# Recognition of an archaeal NusA by a designed nanobody

The starting design is a 117-residue nanobody (VHH) modelled against the probable transcription termination protein NusA of Halobacterium salinarum.

Target sequence: MTIRLSDEARQLIAVFETETDATAVDCLPDDDRVVYVVTAGEMGAAIGDGGSRVDALEATLGRSVVLVEDAPTAEGFVANALSPAAVYNVTVSENDTTVAYAEVAHEDKGVAIGADGTNIETAKELAARHFDIDDIQLT

Starting nanobody: EVQLVESGGGLVQPGRSLTLSCAASGSTIKNRYVGWYRQAPGKQRELVAAIFEPYTRYADSVKGRFTISRDNAKNSIYLQMNSLRPEDTALYYCARYYGASPDLGYWGQGTQVTVSS

A model of the two together, with the target as the first chain:
Amino acid sequence: MTIRLSDEARQLIAVFETETDATAVDCLPDDDRVVYVVTAGEMGAAIGDGGSRVDALEATLGRSVVLVEDAPTAEGFVANALSPAAVYNVTVSENDTTVAYAEVAHEDKGVAIGADGTNIETAKELAARHFDIDDIQLT
Amino acid sequence: EVQLVESGGGLVQPGRSLTLSCAASGSTIKNRYVGWYRQAPGKQRELVAAIFEPYTRYADSVKGRFTISRDNAKNSIYLQMNSLRPEDTALYYCARYYGASPDLGYWGQGTQVTVSS
Repeated sequence: MTIRLSDEARQLIAVFETETDATAVDCLPDDDRVVYVVTAGEMGAAIGDGGSRVDALEATLGRSVVLVEDAPTAEGFVANALSPAAVYNVTVSENDTTVAYAEVAHEDKGVAIGADGTNIETAKELAARHFDIDDIQLT
Repeated sequence: EVQLVESGGGLVQPGRSLTLSCAASGSTIKNRYVGWYRQAPGKQRELVAAIFEPYTRYADSVKGRFTISRDNAKNSIYLQMNSLRPEDTALYYCARYYGASPDLGYWGQGTQVTVSS
């Protein structure tokens, strides 16, 4: 499935790839933050030693940056999208709707949800875009 | 460049308390995971407490005894350690990192805590 990128998303990916040694496969821009889906295996290059590349990118953009590592499976992708929460397991149920059930450490459920639900809503949007998942539920 | 400097360690008797401090410079700790890790001789470094405000987590062995906090205005992180036990003896490191991967973060030099009679 081909991800369609807005003009703004394409420009932000170009900035990301200029400022880091990594590539991005998707970008969700927002007024106060930018979410990148980073090519699998390239998170270290995107973050840099001590977070130096992310720090520099945030300074360039004037917005906070969220990185989600791409994955070849829906289960892996959902786990990555709920980072930094500790996810023990993801099960995908495909009945009338496709729902990912993510088993998250009890103490990390708040991190998985994020302030005002922003982390889990971002994860749901990405999971829908990349794997046609209709919902994510924390267990 | 980011630097983390720990302080507050020392030799204390079991049951006593210590407060560890970590001063960060060169970058903000806001919107990052910050935490305390410890390493006892011959053991791997382990998480003690982490905060991604407003959310905190603690190792099971320290729950109810240790409290992590941060002061964003002072760019500082604290660990209040109460009811100290000999098994808390370790070198305590402050870390600031992106996401859940401390391997890619900034680390201090550590401050030694020794709990002994």

Numbering runs sequentially along each chain and follows no antibody scheme. All structures and effects on binding are computed, not measured, and each verdict reflects how favorable the predicted interface appears.

All three complementarity-determining regions (CDRs) meet NusA. In CDR1, Arg32 forms salt bridges with the target's helical Asp55 and Glu58, while Tyr33 rests on target Pro84. In CDR2, Tyr55 covers target Gly110 and Val111, and Arg57 lies against target Glu107 and pairs with Asp108.

In CDR3, Arg96 pairs with target Asp55 and hydrogen-bonds to the Gly50 backbone. The binder's Tyr98 nestles among target Ile47, Val54 and Leu67, making hydrogen bonds to the Val65 and Leu67 backbone. Further along CDR3, Ala100 touches target Pro84, while Leu104 and Tyr106 meet the target's glycine-rich loop around Gly50.

Each round makes substitutions in the best design so far, called the incumbent.

## 1. L104A

The binder's Leu104, whose main chain hydrogen-bonds to target Gly50 and Gly51, is trimmed to alanine. Predicted affinity is lower, and the starting design stays. The variant cannot be placed reliably on NusA. Since alanine offers the same backbone groups, the leucine side chain probably contributes something of its own.

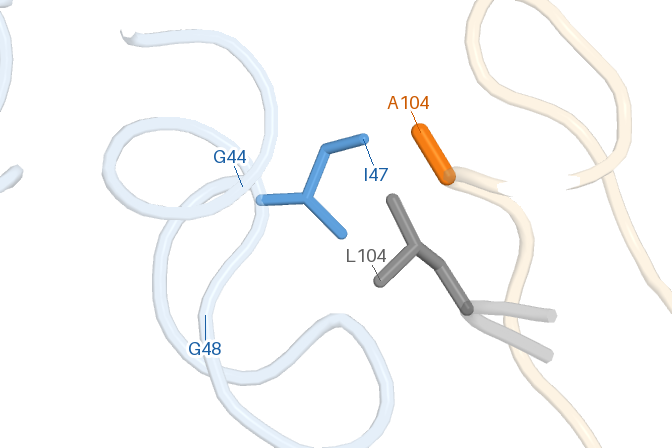
L104A beside target Gly44, Ile47 and Gly48, with the old side chain gray, the new one orange and target residues blue. These views use one predicted model apiece and draw its polar contacts as dashes; a bond that most other predictions lack is treated as absent in the text.

## 2. A100G

Glycine replaces the binder's Ala100, removing a methyl group from beside target Pro84. Predicted affinity is essentially unchanged, so alanine is kept. The nanobody shifts, and the Gly100 backbone hydrogen-bonds to target Ser83. Binder Tyr55 gains target Gly114 while Tyr98 loses target Leu67, among other exchanges that appear to cancel.

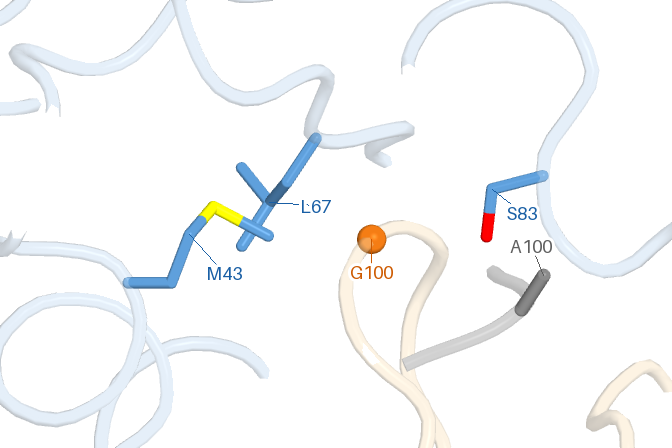
A100G near target Met43, Leu67 and Ser83, with the old binder laid onto the new pose.

## 3. Y55W, G99N, S101R, L104N

Beforehand, the binder's Tyr55 covers target Gly110 and Val111, its Gly99 grazes Pro84, its Ser101 has no lasting partner, and its Leu104 bonds to the glycine-rich loop. Together the substitutions leave predicted affinity about level, and none is adopted.

Trp55 extends to target Gly114 and Ala115, and Arg101 pairs with target Glu69. Asn104 touches target Ile47 and bonds to Gly48 and Gly50, but not Gly51. Binder Tyr33 and Ala100 both leave target Pro84, which may offset the gains.

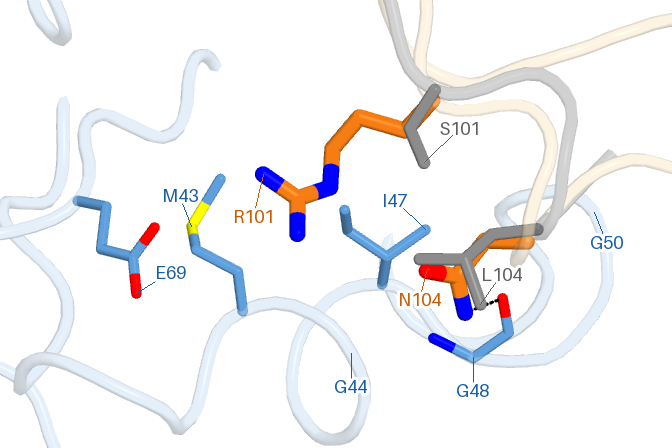
L104N and S101R with target Met43, Gly44, Ile47, Gly48, Gly50 and Glu69.

## 4. R57D

This substitution reverses the charge of binder Arg57, which lies against target Glu107 and pairs with Asp108. The result is lower predicted affinity, and arginine stays. No dependable pose emerges, but a carboxylate here would plausibly forfeit the salt bridge and repel both acidic neighbors.

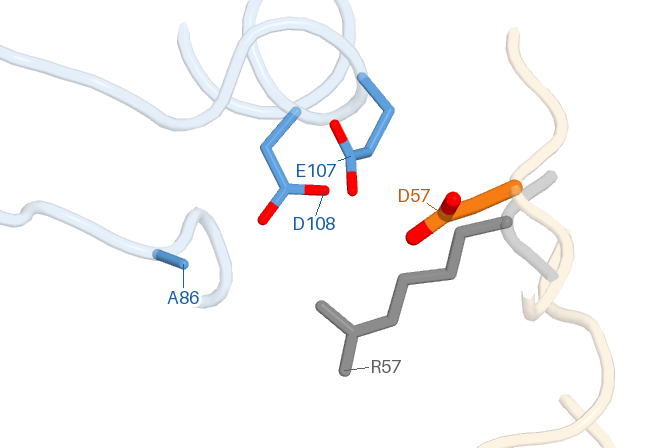
R57D with target Ala86, Glu107 and Asp108.

## 5. G105S

The binder's Gly105, in marginal contact with target Gly50, becomes serine. Predicted affinity falls below the incumbent's, and glycine is retained. The placement is too uncertain to show why. CDR3 may need either the small size of glycine or its freedom of backbone angles.

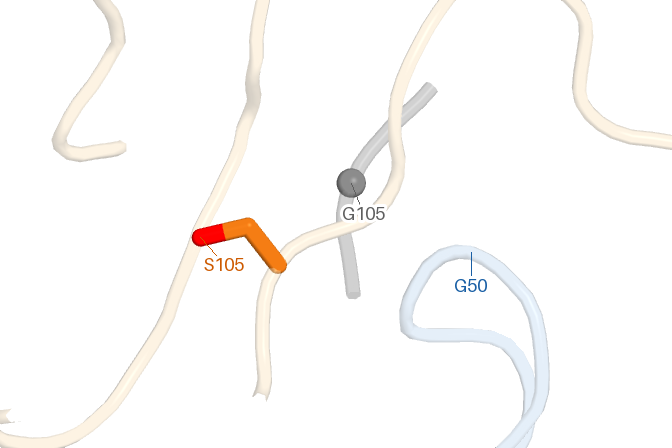
G105S next to target Gly50.

## 6. L104S

Serine takes the place of binder Leu104, the main-chain partner of target Gly50 and Gly51. The variant has lower predicted affinity and is set aside. As with alanine, no trustworthy pose results, suggesting that a small side chain serves poorly here whether polar or not.

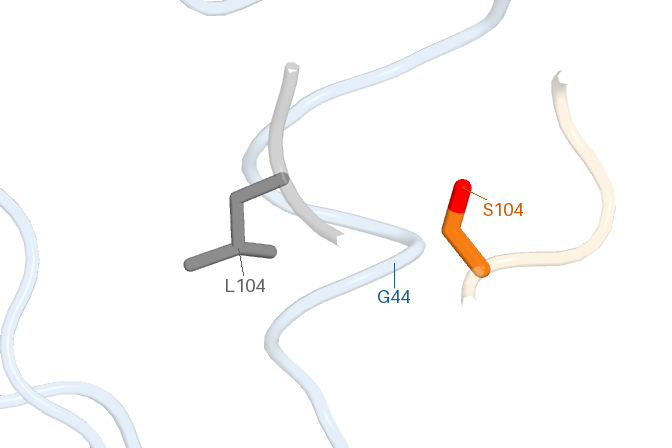
L104S near target Gly44, with the old binder superposed on the new pose.

## 7. P54R, Y55G, G99W, S101G

Of these binder positions, Tyr55 covers target Gly110 and Val111, Gly99 brushes target Pro84, and Pro54 and Ser101 make no persistent contact. Predicted affinity drops, leaving the starting design in place. The complex has no well-defined arrangement. A bulky indole at 99 or added flexibility from the new glycines could be responsible, but the effects cannot be separated.

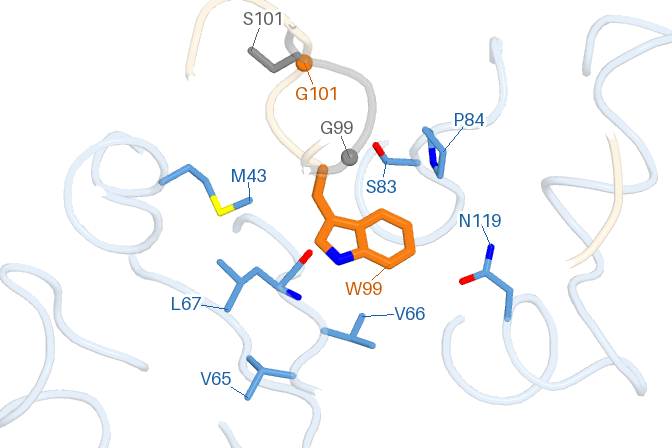
G99W and S101G with target Met43, Val65, Val66, Leu67, Ser83, Pro84 and Asn119.

## 8. P54S, Y55W, S101R, P102I

The binder's Tyr55, on target Gly110 and Val111, becomes tryptophan, while Pro54, Ser101 and Pro102, all without steady partners, become serine, arginine and isoleucine. Predicted affinity is much higher, and this variant becomes the incumbent.

Trp55 spreads onto target Gly114 and Ala115, and Arg101 lies against target Ile47, a reminder that arginine offers a hydrocarbon stem as well as a charge. Elsewhere, binder Asn31 bonds to target Ser64 and Leu104 reaches target Gly44, although Ala100 loosens from Pro84.

Ser54 and Ile102 make no lasting contact. Removing the prolines may let the loops settle differently, but no substitution earns sole credit: Y55W and S101R also appear, in different company, in the neutral round 3.

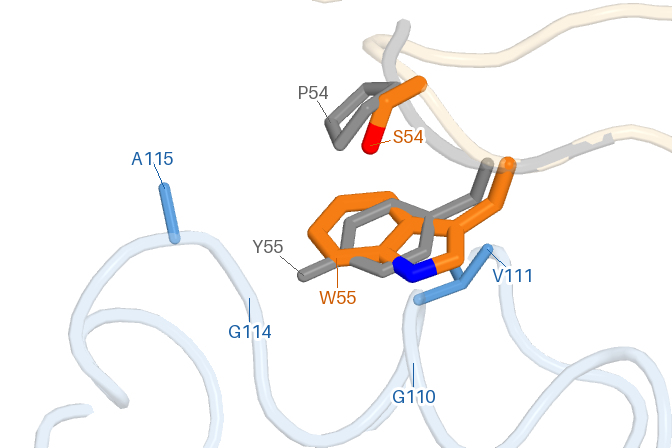
Y55W and P54S with target Gly110, Val111, Gly114 and Ala115.

## 9. Y98I

Isoleucine replaces binder Tyr98, which sits among target Ile47, Val54 and Leu67 and bonds to the Val65 and Leu67 backbone. Predicted affinity is far lower, so tyrosine remains. The variant finds no convincing pose. Isoleucine is hydrophobic but lacks the ring, reach and hydroxyl that probably let tyrosine satisfy both a nonpolar patch and a polar strand edge.

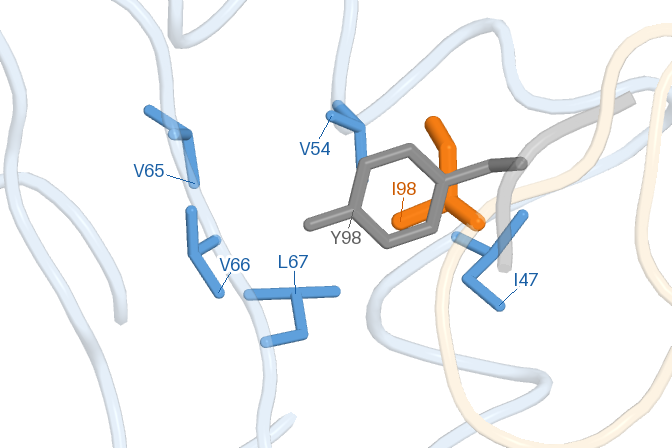
Y98I among target Ile47, Val54, Val65, Val66 and Leu67.

## 10. Y106L

The binder's Tyr106, which now only skims target Gly50, becomes leucine. Slightly higher predicted affinity makes this the new incumbent. Leu106 touches the same glycine just as lightly, so the contacts do not explain the small gain.

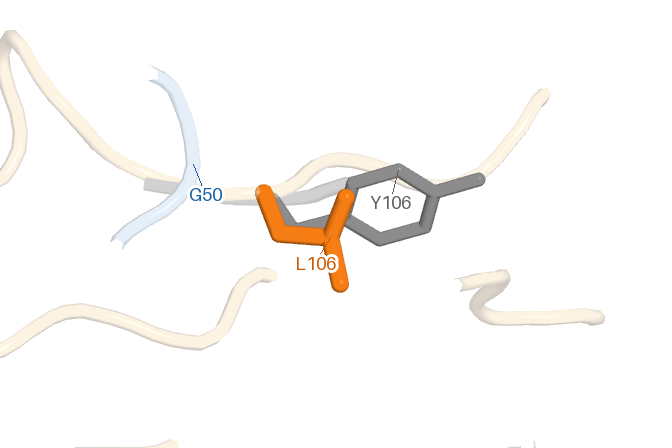
Y106L beside target Gly50.

## 11. F52T, G99N, A100G, L104Y

In the incumbent, Phe52 spans target Pro84 and Val111, Gly99 and Ala100 graze the target's Pro84 loop, and Leu104 rests on target Gly44 and Ile47 while bonding to Gly50 and Gly51. Replacing all four lowers predicted affinity, and the set is dropped.

Thr52 has no steady partner, and binder Trp55 loses target Gly110 and Gly114. Tyr104 adds target Met43 but gives up the Gly51 bond. These losses seem to outweigh new contacts from Asn99 to target Pro84 and from Arg101 to target Glu69.

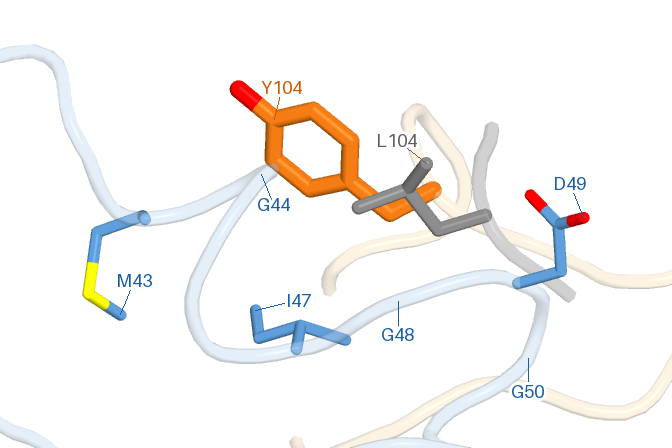
L104Y with target Met43, Gly44, Ile47, Gly48, Asp49 and Gly50.

## 12. Y98I

The substitution of round 9 recurs, now alongside Leu106, with binder Tyr98 holding the same nonpolar patch and strand backbone. Once more predicted affinity is much lower, and the incumbent stands. The pose is again unresolved, reinforcing the inference that hydrophobicity alone is insufficient here.

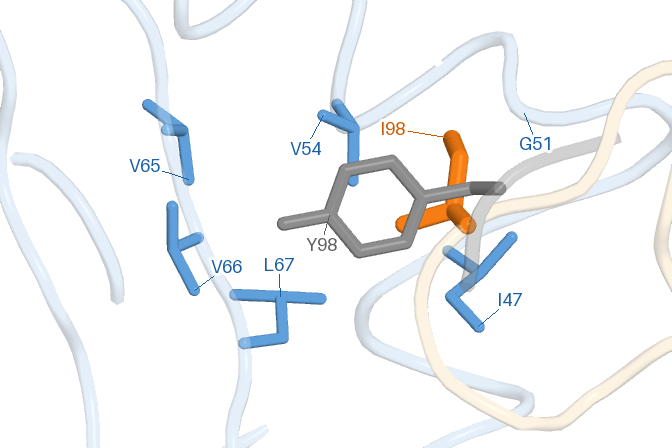
Y98I with target Ile47, Gly51, Val54, Val65, Val66 and Leu67.

## 13. R101S

The binder's Arg101, lying on target Ile47, reverts to serine. Predicted affinity falls sharply, and arginine is kept. Ser101 makes no sustained contact, and the effects spread: binder Asn31 loses target Ser64, and Phe52 leaves target Pro84 and Val111, although binder Tyr33, Glu53 and Trp55 gain contacts. Arginine therefore matters in this background, perhaps by steadying the seating of the whole nanobody.

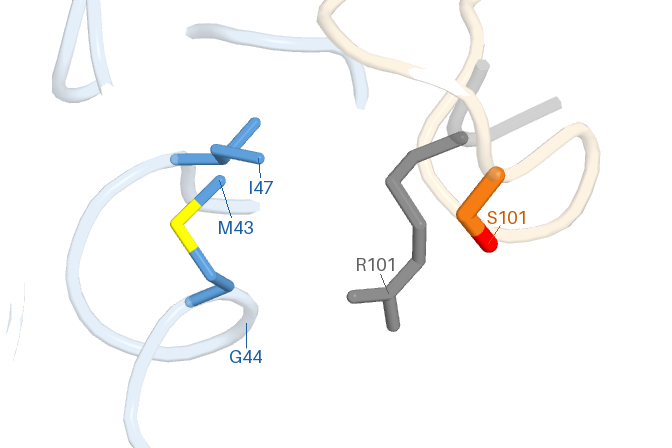
R101S near target Met43, Gly44 and Ile47.

## 14. W55Y, G99N, A100G, L106Y

Before this round, binder Trp55 covers target Gly110, Val111 and Gly114, while Gly99, Ala100 and Leu106 meet NusA only glancingly. The combination gives lower predicted affinity and is not carried forward.

Tyr55 loses target Gly114 but bonds to the Gly110 backbone, and Asn99 bonds to target Leu67 and Ser83. Meanwhile, binder Asn31 and Phe52 lose the same partners as in round 13. New hydrogen bonds, which must displace water, may not repay the lost packing.

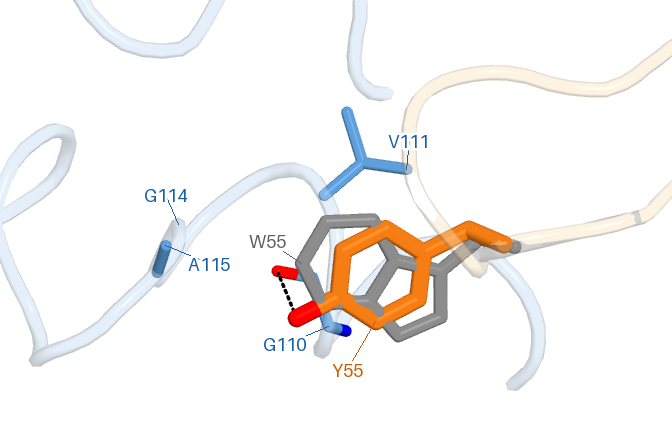
W55Y against target Gly110, Val111, Gly114 and Ala115.

## 15. R96Y, Y98I, G99I, L104K

These CDR3 substitutions affect Arg96, paired with target Asp55; Tyr98, in the nonpolar patch; Gly99, near target Pro84; and Leu104, on the glycine-rich loop. Predicted affinity is far lower, and the incumbent is unchanged.

The nanobody adopts a different pose, with Ile99 on target Arg10 and the other three new residues disengaged. Removing several anchors at once probably undoes recognition of the original site, though Y98I alone already carries a large penalty.

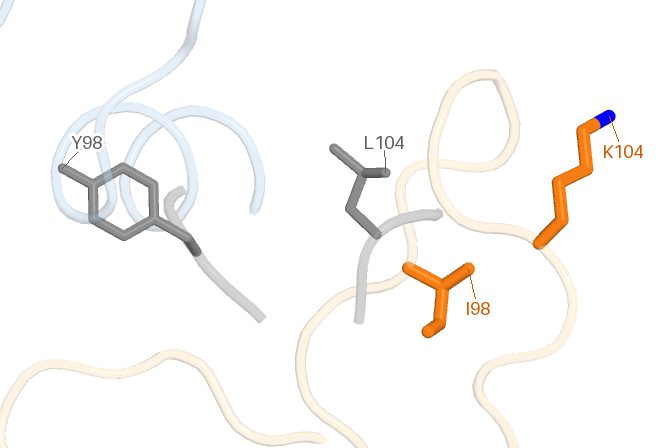
Y98I and L104K, with the old binder laid onto the new pose and no target residue near enough to draw.

## 16. W55N

Asparagine replaces binder Trp55 over target Gly110, Val111 and Gly114. Predicted affinity is higher, and the variant takes over as incumbent.

Asn55 touches only Val111, so its own contacts do not account for the gain. In this design, binder Glu53 hydrogen-bonds to the backbone of target Ala115, and a compact polar residue at 55 may help CDR2 settle there.

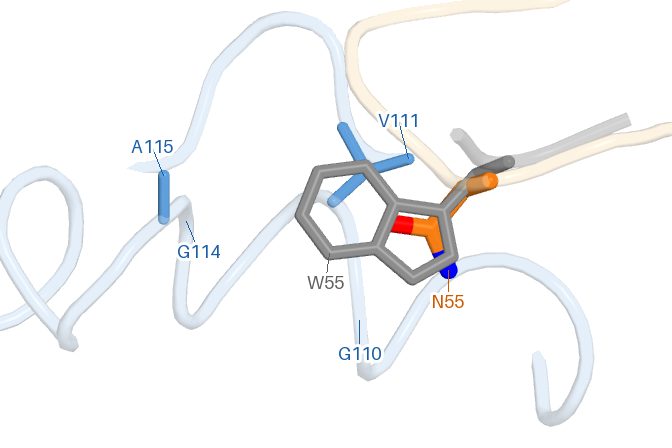
W55N against target Gly110, Val111, Gly114 and Ala115.

## 17. Y33W, N55W, G99N, L106Y

The binder's Tyr33 rests on target Pro84 and its Asn55 on target Val111, while its Gly99 and Leu106 are peripheral. With all four replaced, predicted affinity is much lower, and the incumbent holds.

Trp33 scarcely meets Pro84. Trp55 regains its broad footprint and Asn99 bonds to target Ser83, but binder Glu53 loses target Ala115. The larger rings may fit poorly, though only the preference at 55 has been tested alone.

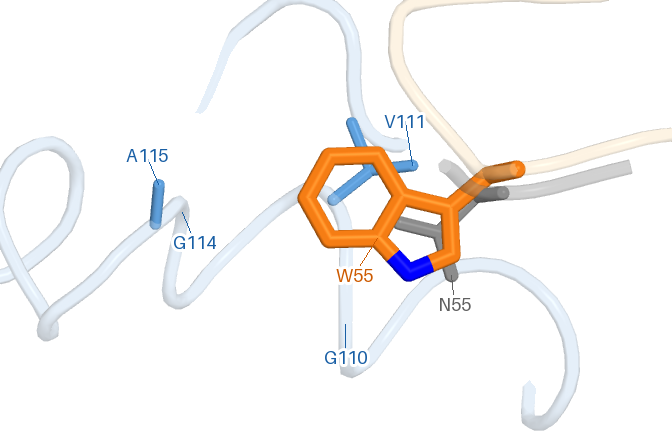
N55W against target Gly110, Val111, Gly114 and Ala115.

## 18. R32M

The binder's Arg32, salt-bridged to target Asp55 and Glu58, becomes methionine, which is long but uncharged. A steep fall in predicted affinity keeps arginine in place.

Met32 settles on target Gly51 and Val54, and binder Asn31 switches from target Ser64 to Glu58. Hydrogen bonds to the target backbone at Val65 and Ala115 also disappear. Nonpolar contact apparently cannot replace charge pairing on this acidic helix.

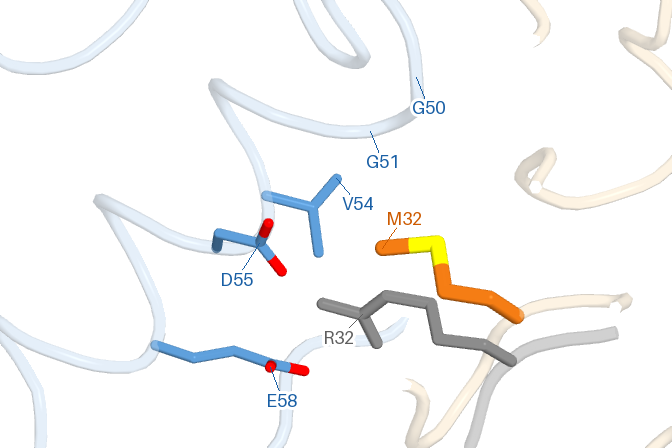
R32M with target Gly50, Gly51, Val54, Asp55 and Glu58.

## 19. L104V

Valine shortens binder Leu104, which lies on target Gly44 and Ile47 and bonds to Gly50 and Gly51. Predicted affinity comes out lower, so leucine stays.

Val104 preserves both backbone bonds and the Ile47 contact but misses Gly44. Binder Leu106 closes onto target Gly50, while Glu53 loses target Ala115. Taken with alanine and serine, this suggests that leucine's reach matters.

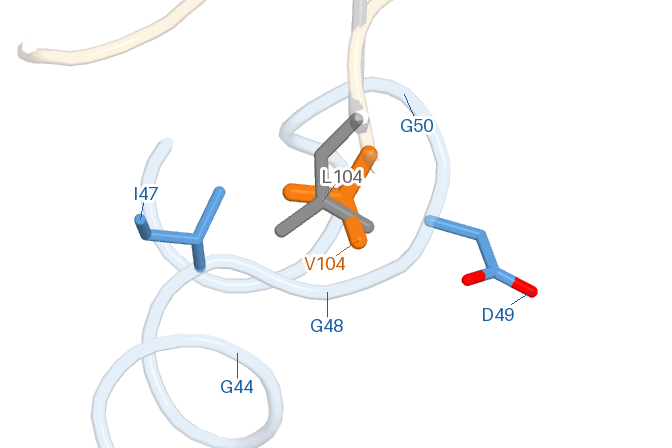
L104V with target Gly44, Ile47, Gly48, Asp49 and Gly50.

## The final design and what NusA favors

The best design is the incumbent from round 16. It carries P54S, Y55N, S101R, P102I and Y106L, with a confidently modelled interface and much higher predicted affinity than the start.

Final nanobody: EVQLVESGGGLVQPGRSLTLSCAASGSTIKNRYVGWYRQAPGKQRELVAAIFESNTRYADSVKGRFTISRDNAKNSIYLQMNSLRPEDTALYYCARYYGARIDLGLWGQGTQVTVSS

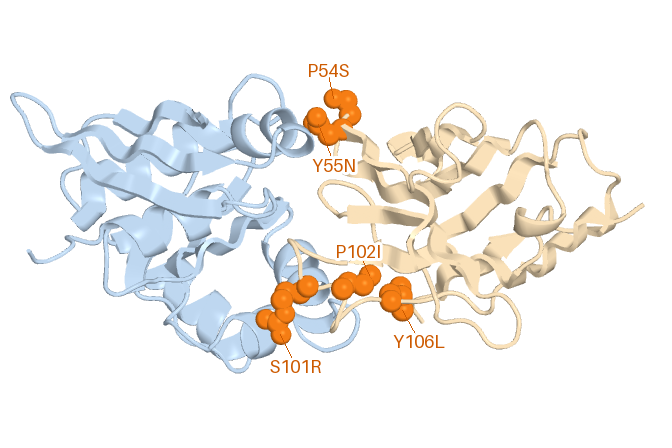
The final complex, with NusA pale blue, the nanobody pale orange and side chains that differ from the start as orange spheres.

The predictions favor positive charge opposite NusA's acidic residues: binder Arg32 at target Asp55 and Glu58, and binder Arg57 at target Asp108. The binder's Arg96 fits this pattern, although it is never changed alone. Around target Ile47 they favor side chains with reach: Tyr98 for packing and bonds to the strand backbone, Arg101 for its long stem, and Leu104 to touch target Gly44 while its main chain pairs with the glycine-rich loop.

At target Pro84 and Val111, the favored design keeps the aromatic Tyr33 and Phe52, though their replacements are tested only in combinations. Nearby, binder position 55 does better with asparagine than with tryptophan despite the smaller footprint. The proline replacements at 54 and 102 are supported only as part of a set, and leucine at 106 is a mild preference.

In the binder, the predictions argue against neutralizing or reversing the salt-bridging arginines, exchanging Tyr98 for isoleucine, shortening residue 101 or 104, and enlarging Gly105 even to serine. Extra contacts elsewhere bring no predicted advantage when they come at the expense of these anchors.